User: A tyrosine on a strand of a bacterial (2Fe-2S)-binding protein sits amid the site this nanobody is designed to cover.

The target sequence is: MSWEAICLVSALPVNELQEFMTSDGALVIVMHNALDEIKVYQGLCPHQRRSLADGYLGNNLLTCAAHMWQFDLQNGKGVNGTDCNLASYPTKIDGDQLMIDASAVEANSLW

The starting nanobody is: QVQLQESGGGLVQAGGSLRLSCAASGGTSSFGLMGWFRQAPGKEREFVAASSSIDGSTYYADSVRGRFTISRDNAKNTVYLEMNSLKPEDTAVYYCAAVQILARTGSVPIGLLFWGQGTQVTVSS

This is the structural model for those sequences.
Amino acid sequence: MSWEAICLVSALPVNELQEFMTSDGALVIVMHNALDEIKVYQGLCPHQRRSLADGYLGNNLLTCAAHMWQFDLQNGKGVNGTDCNLASYPTKIDGDQLMIDASAVEANSLW
Amino acid sequence: QVQLQESGGGLVQAGGSLRLSCAASGGTSSFGLMGWFRQAPGKEREFVAASSSIDGSTYYADSVRGRFTISRDNAKNTVYLEMNSLKPEDTAVYYCAAVQILARTGSVPIGLLFWGQGTQVTVSS
């Protein structure tokens, strides 16, 4: 396991989705929800090579801008006919640093 | 309160055509994505087609590309699906889906996804 800092927790607006890049160039999306939970998922849609940050967020539901694939950001699961889930990253908070462990995570992809 | 009303479903022979309509009403908001899904009996709901108001891009499932055409009338908040060369495999309940844009804060717009009640399409062989 290999922990790296992604961002400051204090820089994460609540109920908004932010995109970051890992040290190895993988895209990730970060959700700081209203329950003060932080979720980190793969940033590319598993169906097509499309950034999920191009989509729409409402009520913890992320809708991809291309094929309207839908993901519940509480748990990363595809819903409403979406065939795949988002890979999640282990996280920890060290002071104000949001850390992730990308070393054991492979983004889900059908492409 | 946003409501989506589908129309245009029905029974048609294989090789035939239908045109579905979906009108969004309620509220004064704009819609970023409008599209169609379908669900055959005993199957999971699947994507059919989508149209983006942002840049006019259209997207299709591989199973319908070349046979179905999505279009929209933004002034009426209405999306259409022209279905040609229909096959028995296209038999399903067709659902309209639309994303109402609420805010453009942050990196990702805030948008709520709404569904219509569905319209039955039956393609006889």
């Amino acid at each position: 396991m290999s922990w790296e800092a992604i961002c400051l927790v204090s820089a994460l607006p609540v109920n908004e989705l932010q995109e970051f890049m890992t040290s190895d160039g993988a895209l990730v999306i970060v959700m700081h929800n209203a329950l003060d939970e932080i979720k980190v998922y793969q940033g590319l849609c598993p169906h097509q090579r499309r950034s999920l940050a191009d989509g729409y967020l409402g009520n913890n539901l992320l809708t991809c801008a291309a094929h309207m694939w839908q993901f519940d950001l509480q748990n990363g699961k595809g819903v409403n006919g979406t065939d795949c889930n988002l890979a999640s990253y282990p996280t920890k908070i060290d002071g104000d640093q949001l850390m992730i462990d990308a070393s054991a995570v492979e983004a889900n992809s059908l492409w | 309160q946003v409501q989506l009303q589908e129309s245009g479903g029905g029974l048609v022979q294989a090789g035939g055509s239908l045109r579905l309509s979906c009108a969004a009403s309620g509220g004064t908001s704009s819609f970023g994505l409008m599209g169609w899904f379908r669900q055959a009996p005993g199957k999971e709901r699947e994507f059919v087609a989508a149209s983006s108001s942002i840049d006019g891009s259209t997207y299709y499932a591989d199973s319908v590309r070349g046979r179905f055409t999505i279009s929209r009338d933004n002034a009426k908040n209405t999306v259409y699906l022209e279905m040609n060369s229909l096959k028995p495999e296209d038999t399903a309940v067709y659902y309209c889906a639309a994303v109402q844009i609420l805010a453009r804060t942050g990196s990702v717009p805030i948008g709520l996804l709404f569904w219509g009640q569905g319209t039955q399409v039956t393609v006889s062989s």

How do they meet?

Advisor: Every structure and outcome here is computed, and none is measured. Numbering runs sequentially along each chain, without an antibody scheme.

The target's Tyr56 is surrounded by binder Leu33 from CDR1 and Val99, Ile101, Val108 and Pro109 from CDR3. Binder Pro109 and Gly111 form backbone hydrogen bonds with the same target strand. Nearby, target Met68 lies against binder Leu33, Phe37 and Ala50.

Each mutant is made from and compared with the template, the best design so far.

User: What happens with Gly35Arg and Ser107Asn in the binder?

Advisor: This mutant is predicted to be strongly deleterious. In the template, Gly35 of CDR1 grazes target Met68, and Ser107 of CDR3 hydrogen-bonds to target Gln18. The mutant has no reliable placement. Arginine may be too large for position 35, though either substitution could be responsible.

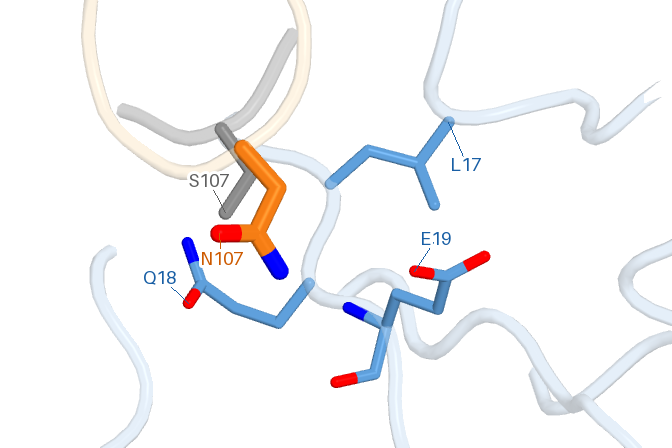
Binder Ser107Asn, with the old side chain gray, the new one orange, and target Leu17, Gln18 and Glu19 blue. In every panel, a dashed line is a polar contact in that particular model; the text counts only contacts that most of the models share.

User: And Gly32Ser with Val108Met?

Advisor: The pair is predicted to be deleterious. Ser32 in CDR1 hydrogen-bonds to target Tyr56, which glycine only brushes. Met108 keeps valine's contacts with target Leu17 and Tyr56, trading Ala53 for Gly55, Leu57 and Leu62. Hydrogen bonds to target Gln18 and Gly58 disappear, suggesting that CDR3 is displaced.

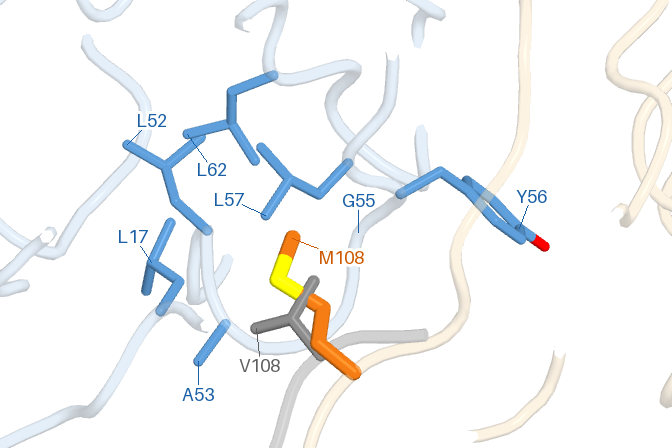
Val108Met among target Leu17, Ala53, Tyr56 and Leu62.

User: What about Thr105Arg and Gly111Tyr, both in CDR3?

Advisor: They are predicted to be strongly deleterious. Thr105 hardly reaches target Glu16, but Gly111 bonds to the backbone of target Leu57 and Gly58. Such a close approach may leave no room for a ring, although no dependable complex emerges to show it.

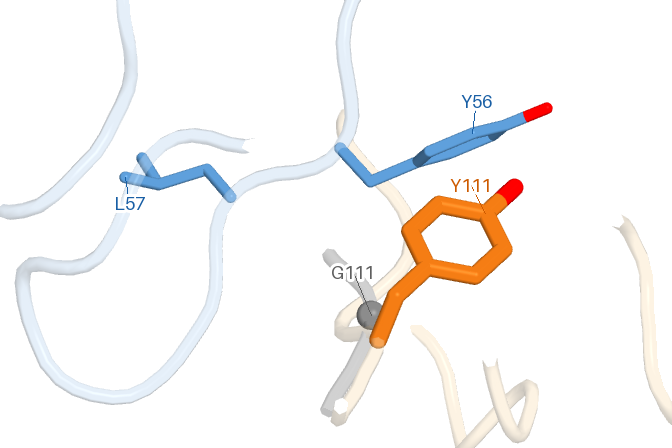
Gly111Tyr beside target Tyr56 and Leu57.

User: How do Leu33Ala and Tyr59Met fare?

Advisor: A deleterious effect is predicted. Ala33 gains a backbone hydrogen bond to target Tyr56 but loses leucine's packing on Tyr56 and Ala65. In CDR2, Met59 still meets target Ala66 and His67, without tyrosine's hydrogen bond to Arg50. Either loss could matter.

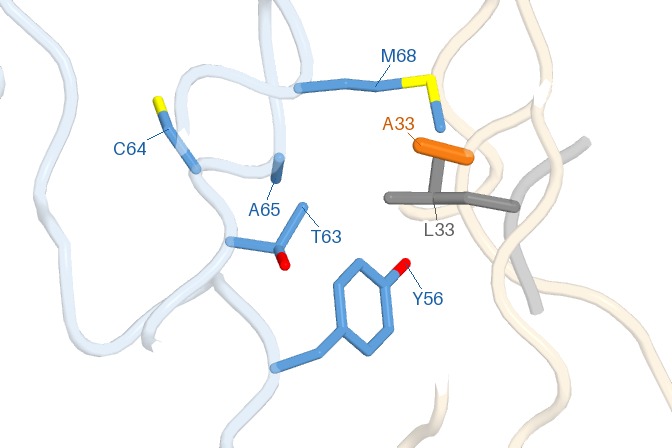
Leu33Ala facing target Tyr56, Ala65 and Met68.

User: What of Met34Phe with Gly111Pro?

Advisor: This combination is predicted to be severely deleterious, leaving the binder's position uncertain. Met34 in CDR1 only skims target Met68. Proline lacks an amide hydrogen and restricts the backbone, so it plausibly disrupts Gly111's pairing with the target strand.

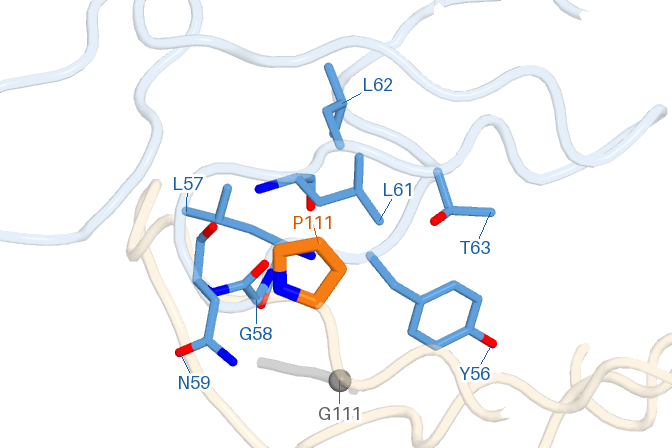
Gly111Pro laid onto the template's pose, near target Leu57 and Gly58.

User: And Gly35Pro with Tyr59Phe?

Advisor: These too are predicted to be strongly deleterious, with no trustworthy pose. Phenylalanine lacks the hydroxyl that tyrosine offers target Arg50, while proline could distort the binder strand beside target Met68. Their effects cannot be separated.

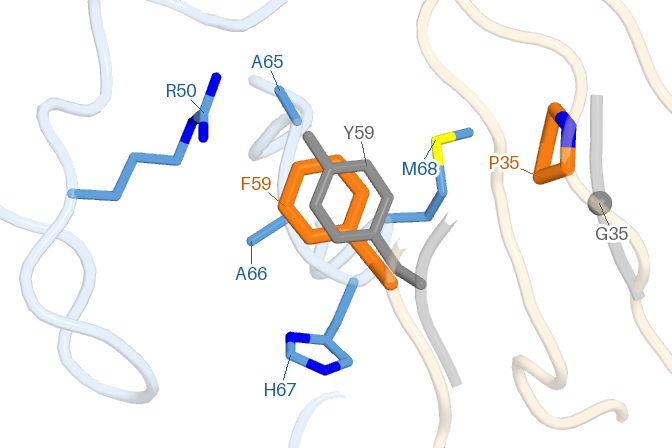
Tyr59Phe and Gly35Pro with target Arg50, His67 and Met68.

User: What does Ser30Asn do?

Advisor: It is predicted to be neutral. Neither side chain at this CDR1 position keeps a steady contact with the target, and the starting design remains the template.

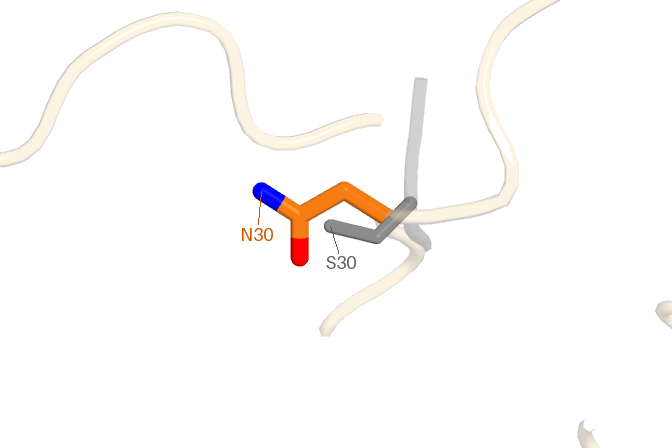
Ser30Asn, with no target residue close enough to draw.

User: How about Gly111Arg and Leu112Tyr?

Advisor: The prediction is strongly deleterious. In the template, Leu112 rests on target Gly58, next to Gly111's backbone bonds. Larger side chains may crowd this stretch, but the mutant yields no credible arrangement to inspect.

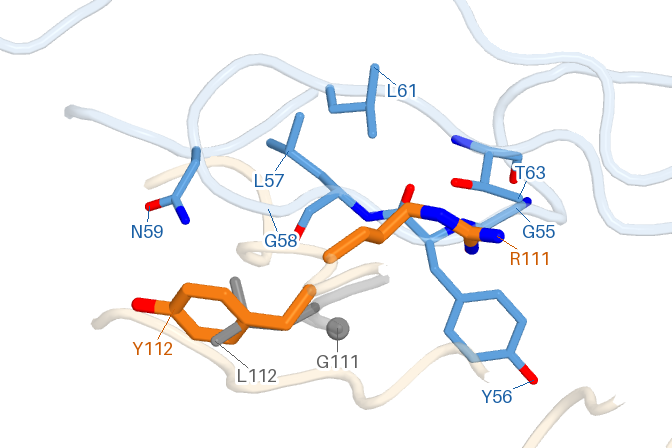
Gly111Arg and Leu112Tyr laid onto the template's pose, by target Leu57, Gly58 and Asn59.

User: And Ile101Val with Gly106His?

Advisor: This pair is predicted to be beneficial, and both enter the template. The shorter Val101 still packs against target Tyr56. His106 has no lasting contact, whereas glycine brushes target Glu16 and Gln18. Binder Val108 gains a backbone hydrogen bond with target Leu17, so CDR3 may settle more favorably, through either substitution or both.

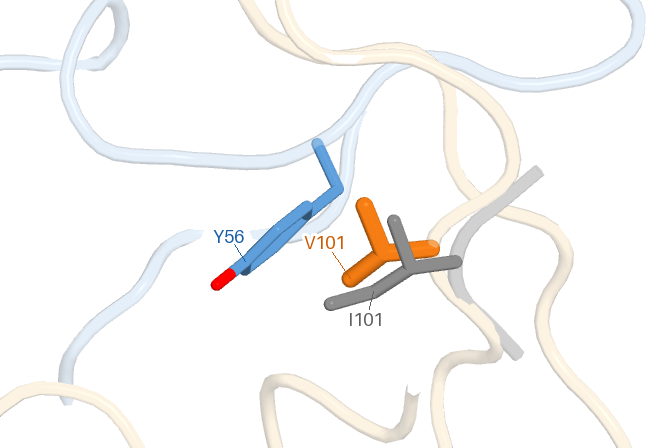
Ile101Val against target Tyr56.

User: What about Ser107Gly alone?

Advisor: It is predicted to be beneficial and is carried forward. In the template, serine hydrogen-bonds to target Glu16 and Gln18, while glycine merely grazes Leu17 and Gln18. The contacts do not explain the gain. Perhaps glycine's backbone freedom eases the loop next to binder Val108.

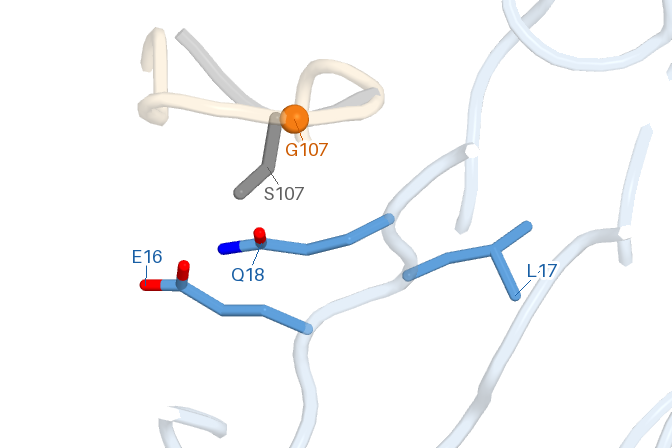
Ser107Gly alongside target Glu16, Leu17 and Gln18.

User: How do Val108Pro and Ile110Leu compare?

Advisor: They are predicted to be strongly deleterious. Pro108 retains valine's packing partners but, having no amide hydrogen, loses the backbone bond to target Leu17. Binder Val99 also leaves target Thr63. Leu110, like isoleucine, scarcely meets target Asn15 and Leu57, making proline the likelier cause.

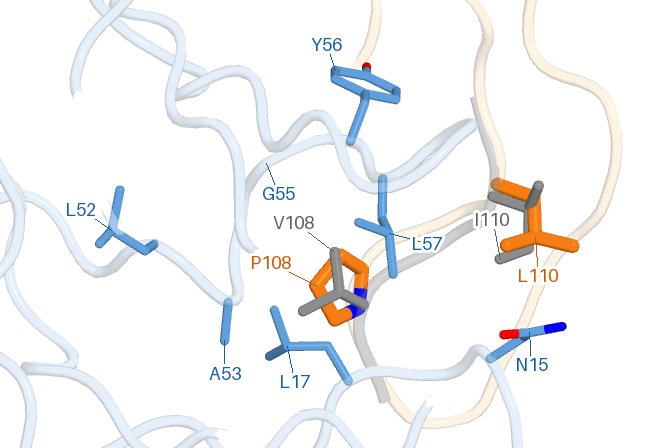
Val108Pro and Ile110Leu near target Asn15, Leu17, Tyr56 and Leu57.

User: And Gly35Trp by itself?

Advisor: A strongly deleterious result is predicted. Glycine lies just within reach of target Met68, and with tryptophan no convincing complex forms. Together with the arginine and proline mutants, this suggests that position 35 has little room for a side chain.

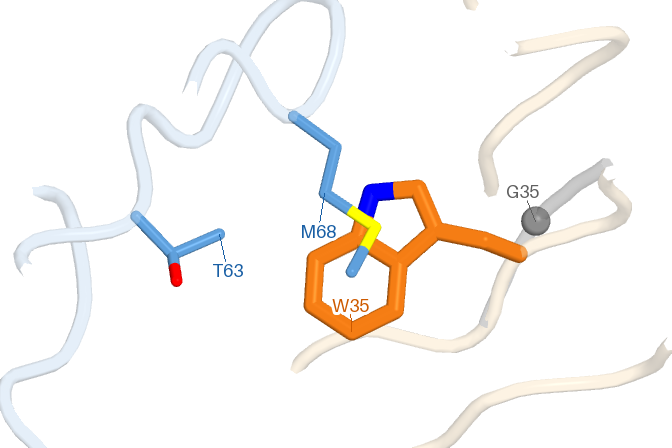
Gly35Trp beside target Thr63 and Met68.

User: What happens with Leu33His and Gly107Ser?

Advisor: The mutant is predicted to be deleterious. His33 keeps leucine's packing partners and adds hydrogen bonds to target Tyr56 and the Ala65 backbone. Ser107 bonds to the backbone of target Leu17, but binder Pro109 slips off target Tyr56. Burying polar groups may cost more than the new bonds repay, and restoring serine could itself account for the decline.

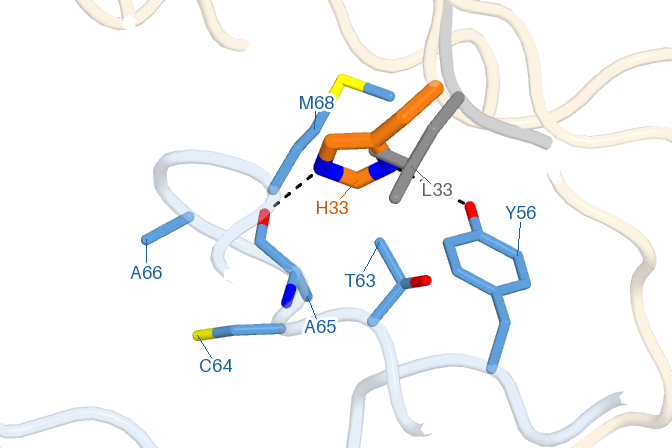
Leu33His amid target Tyr56, Ala65 and Met68.

User: What of Ala97Ile with Gly111Leu?

Advisor: Together they are predicted to be severely deleterious, and the binder cannot be placed with confidence. Ala97, at the base of CDR3, lightly touches target Met68. Added bulk could interfere there or where Gly111 pairs with the target strand.

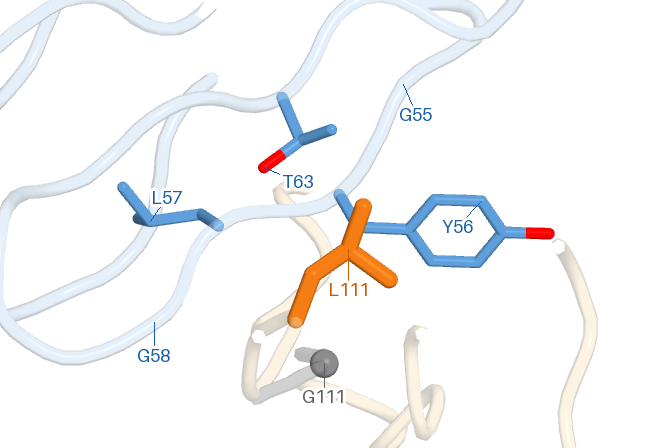
Gly111Leu laid onto the template's pose, near target Tyr56, Leu57 and Gly58.

User: And Ile110Tyr?

Advisor: This substitution is predicted to be deleterious. Isoleucine makes only glancing contact with target Asn15 and Leu57, while tyrosine adds a hydrogen bond to the Asn15 backbone. The contacts leave the decline unexplained.

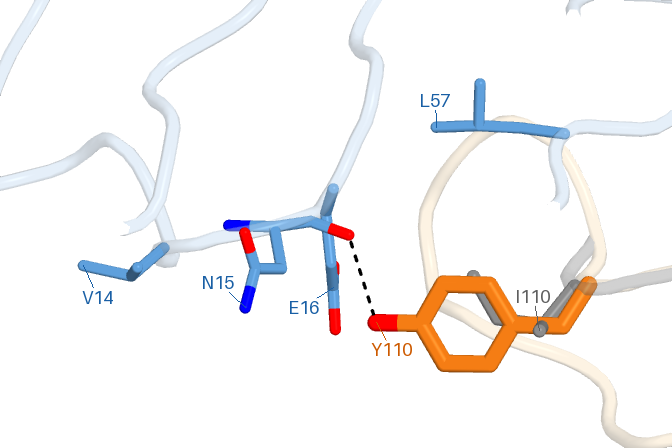
Ile110Tyr next to target Asn15 and Leu57.

User: What does Val108Met do on its own?

Advisor: On this template it is predicted to be strongly deleterious. Methionine extends valine's packing to target Gly55, Leu57 and Leu62, yet the backbone bond with Leu17 disappears, as it does with proline. The longer side chain may push the two backbones apart.

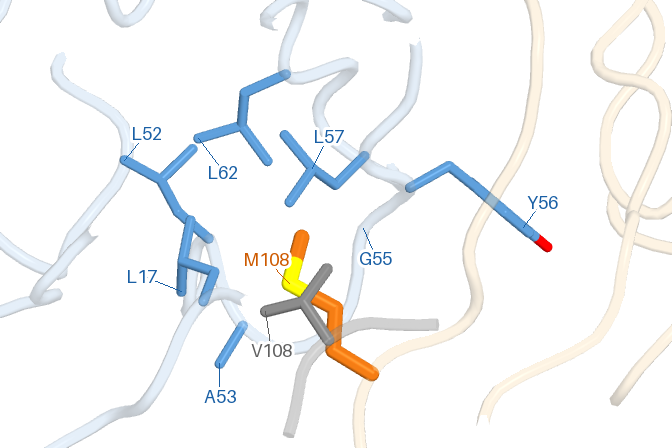
Val108Met with target Leu17, Ala53, Tyr56, Leu57 and Leu62.

User: How about Ile54Ser and Ser57Gly in CDR2?

Advisor: They are predicted to be beneficial, and the template takes both. Ile54 just brushes target Tyr56, Ser54 lightly meets Arg50 and Ala65 as well, and position 57 has no steady contact either way. Binder Asp55 gains a salt bridge with target Arg50, and framework Phe47 now reaches target Met68. The smaller residues may let CDR2 and its neighbors seat better.

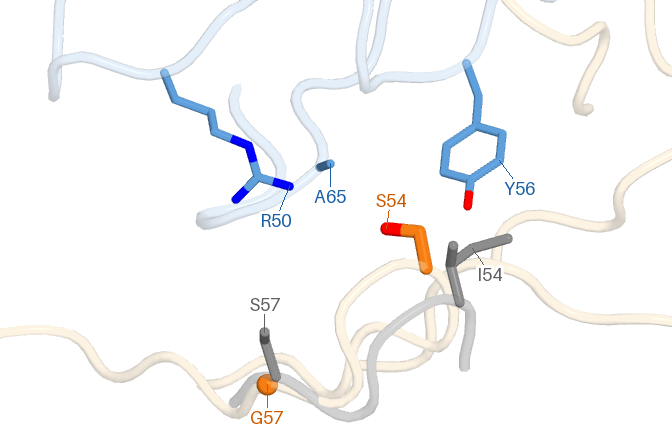
Ile54Ser and Ser57Gly with target Arg50, Tyr56 and Ala65.

User: And Tyr59Leu?

Advisor: Leucine is predicted to be deleterious here. It preserves packing against target Ala66 and His67 but cannot replace the hydrogen bond to Arg50, and binder Phe47 loses target Met68. Tyrosine probably suits this spot by combining a broad ring with a polar tip.

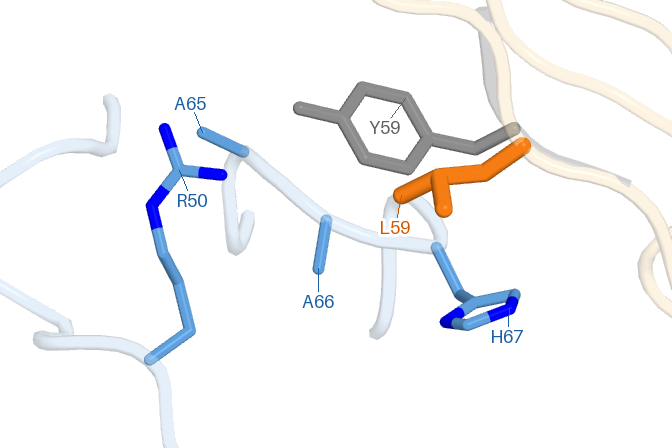
Tyr59Leu facing target Arg50, Ala66 and His67.

User: What about Ser54Ile with Gly107Ser?

Advisor: These reversions are predicted to be deleterious. Their light contacts give way to Ile54 packing against target Tyr56 and Ser107 bonding to target Glu16 and Gln18. However, binder Phe47 and Thr105 lose target Met68 and Glu16, respectively. Local gains seem to come at the expense of the wider fit.

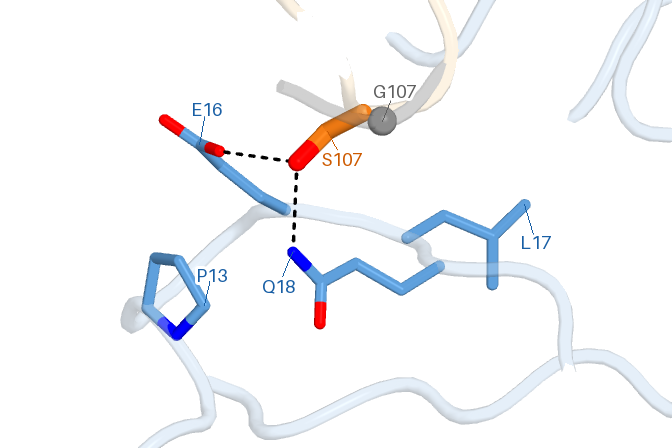
Gly107Ser beside target Glu16, Leu17 and Gln18.

User: Which design is best overall?

Advisor: The nanobody carrying Ile54Ser, Ser57Gly, Ile101Val, Gly106His and Ser107Gly is predicted to be far better than the start, with a confidently modelled interface.

Its sequence is: QVQLQESGGGLVQAGGSLRLSCAASGGTSSFGLMGWFRQAPGKEREFVAASSSSDGGTYYADSVRGRFTISRDNAKNTVYLEMNSLKPEDTAVYYCAAVQVLARTHGVPIGLLFWGQGTQVTVSS

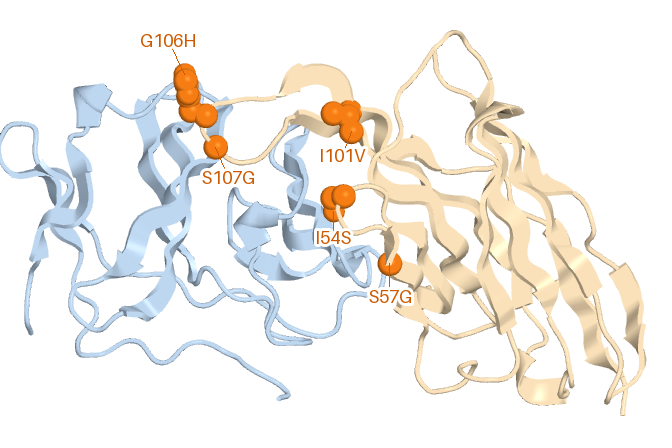
The whole final complex, with the target pale blue, the binder pale orange and the substituted side chains as orange spheres.

User: What does this target want from a binder?

Advisor: The predictions favor a CDR3 that pairs backbone to backbone with the target: binder Val108 with Leu17, Pro109 with Leu57, and Gly111 with Leu57 and Gly58. Compact valine is preferred at 108 over methionine or proline. Glycine looks safest at 111, although every replacement there comes with a second substitution.

They also favor nonpolar cover for target Tyr56 from binder Leu33, Val99, Val101, Val108 and Pro109, and for target Met68 from binder Leu33, Phe37, Phe47 and Ala50, with glycine kept at 35. Target Arg50 is best met by binder Tyr59 and Asp55. Small residues are favored nearby in the binder's loops, namely glycine at 107 and the Ser54 and Gly57 pair.

The things to avoid are bulk or proline at binder positions 35 and 111, loss of the tyrosine at 59, and extra side-chain contacts that come at the cost of backbone pairing or established packing.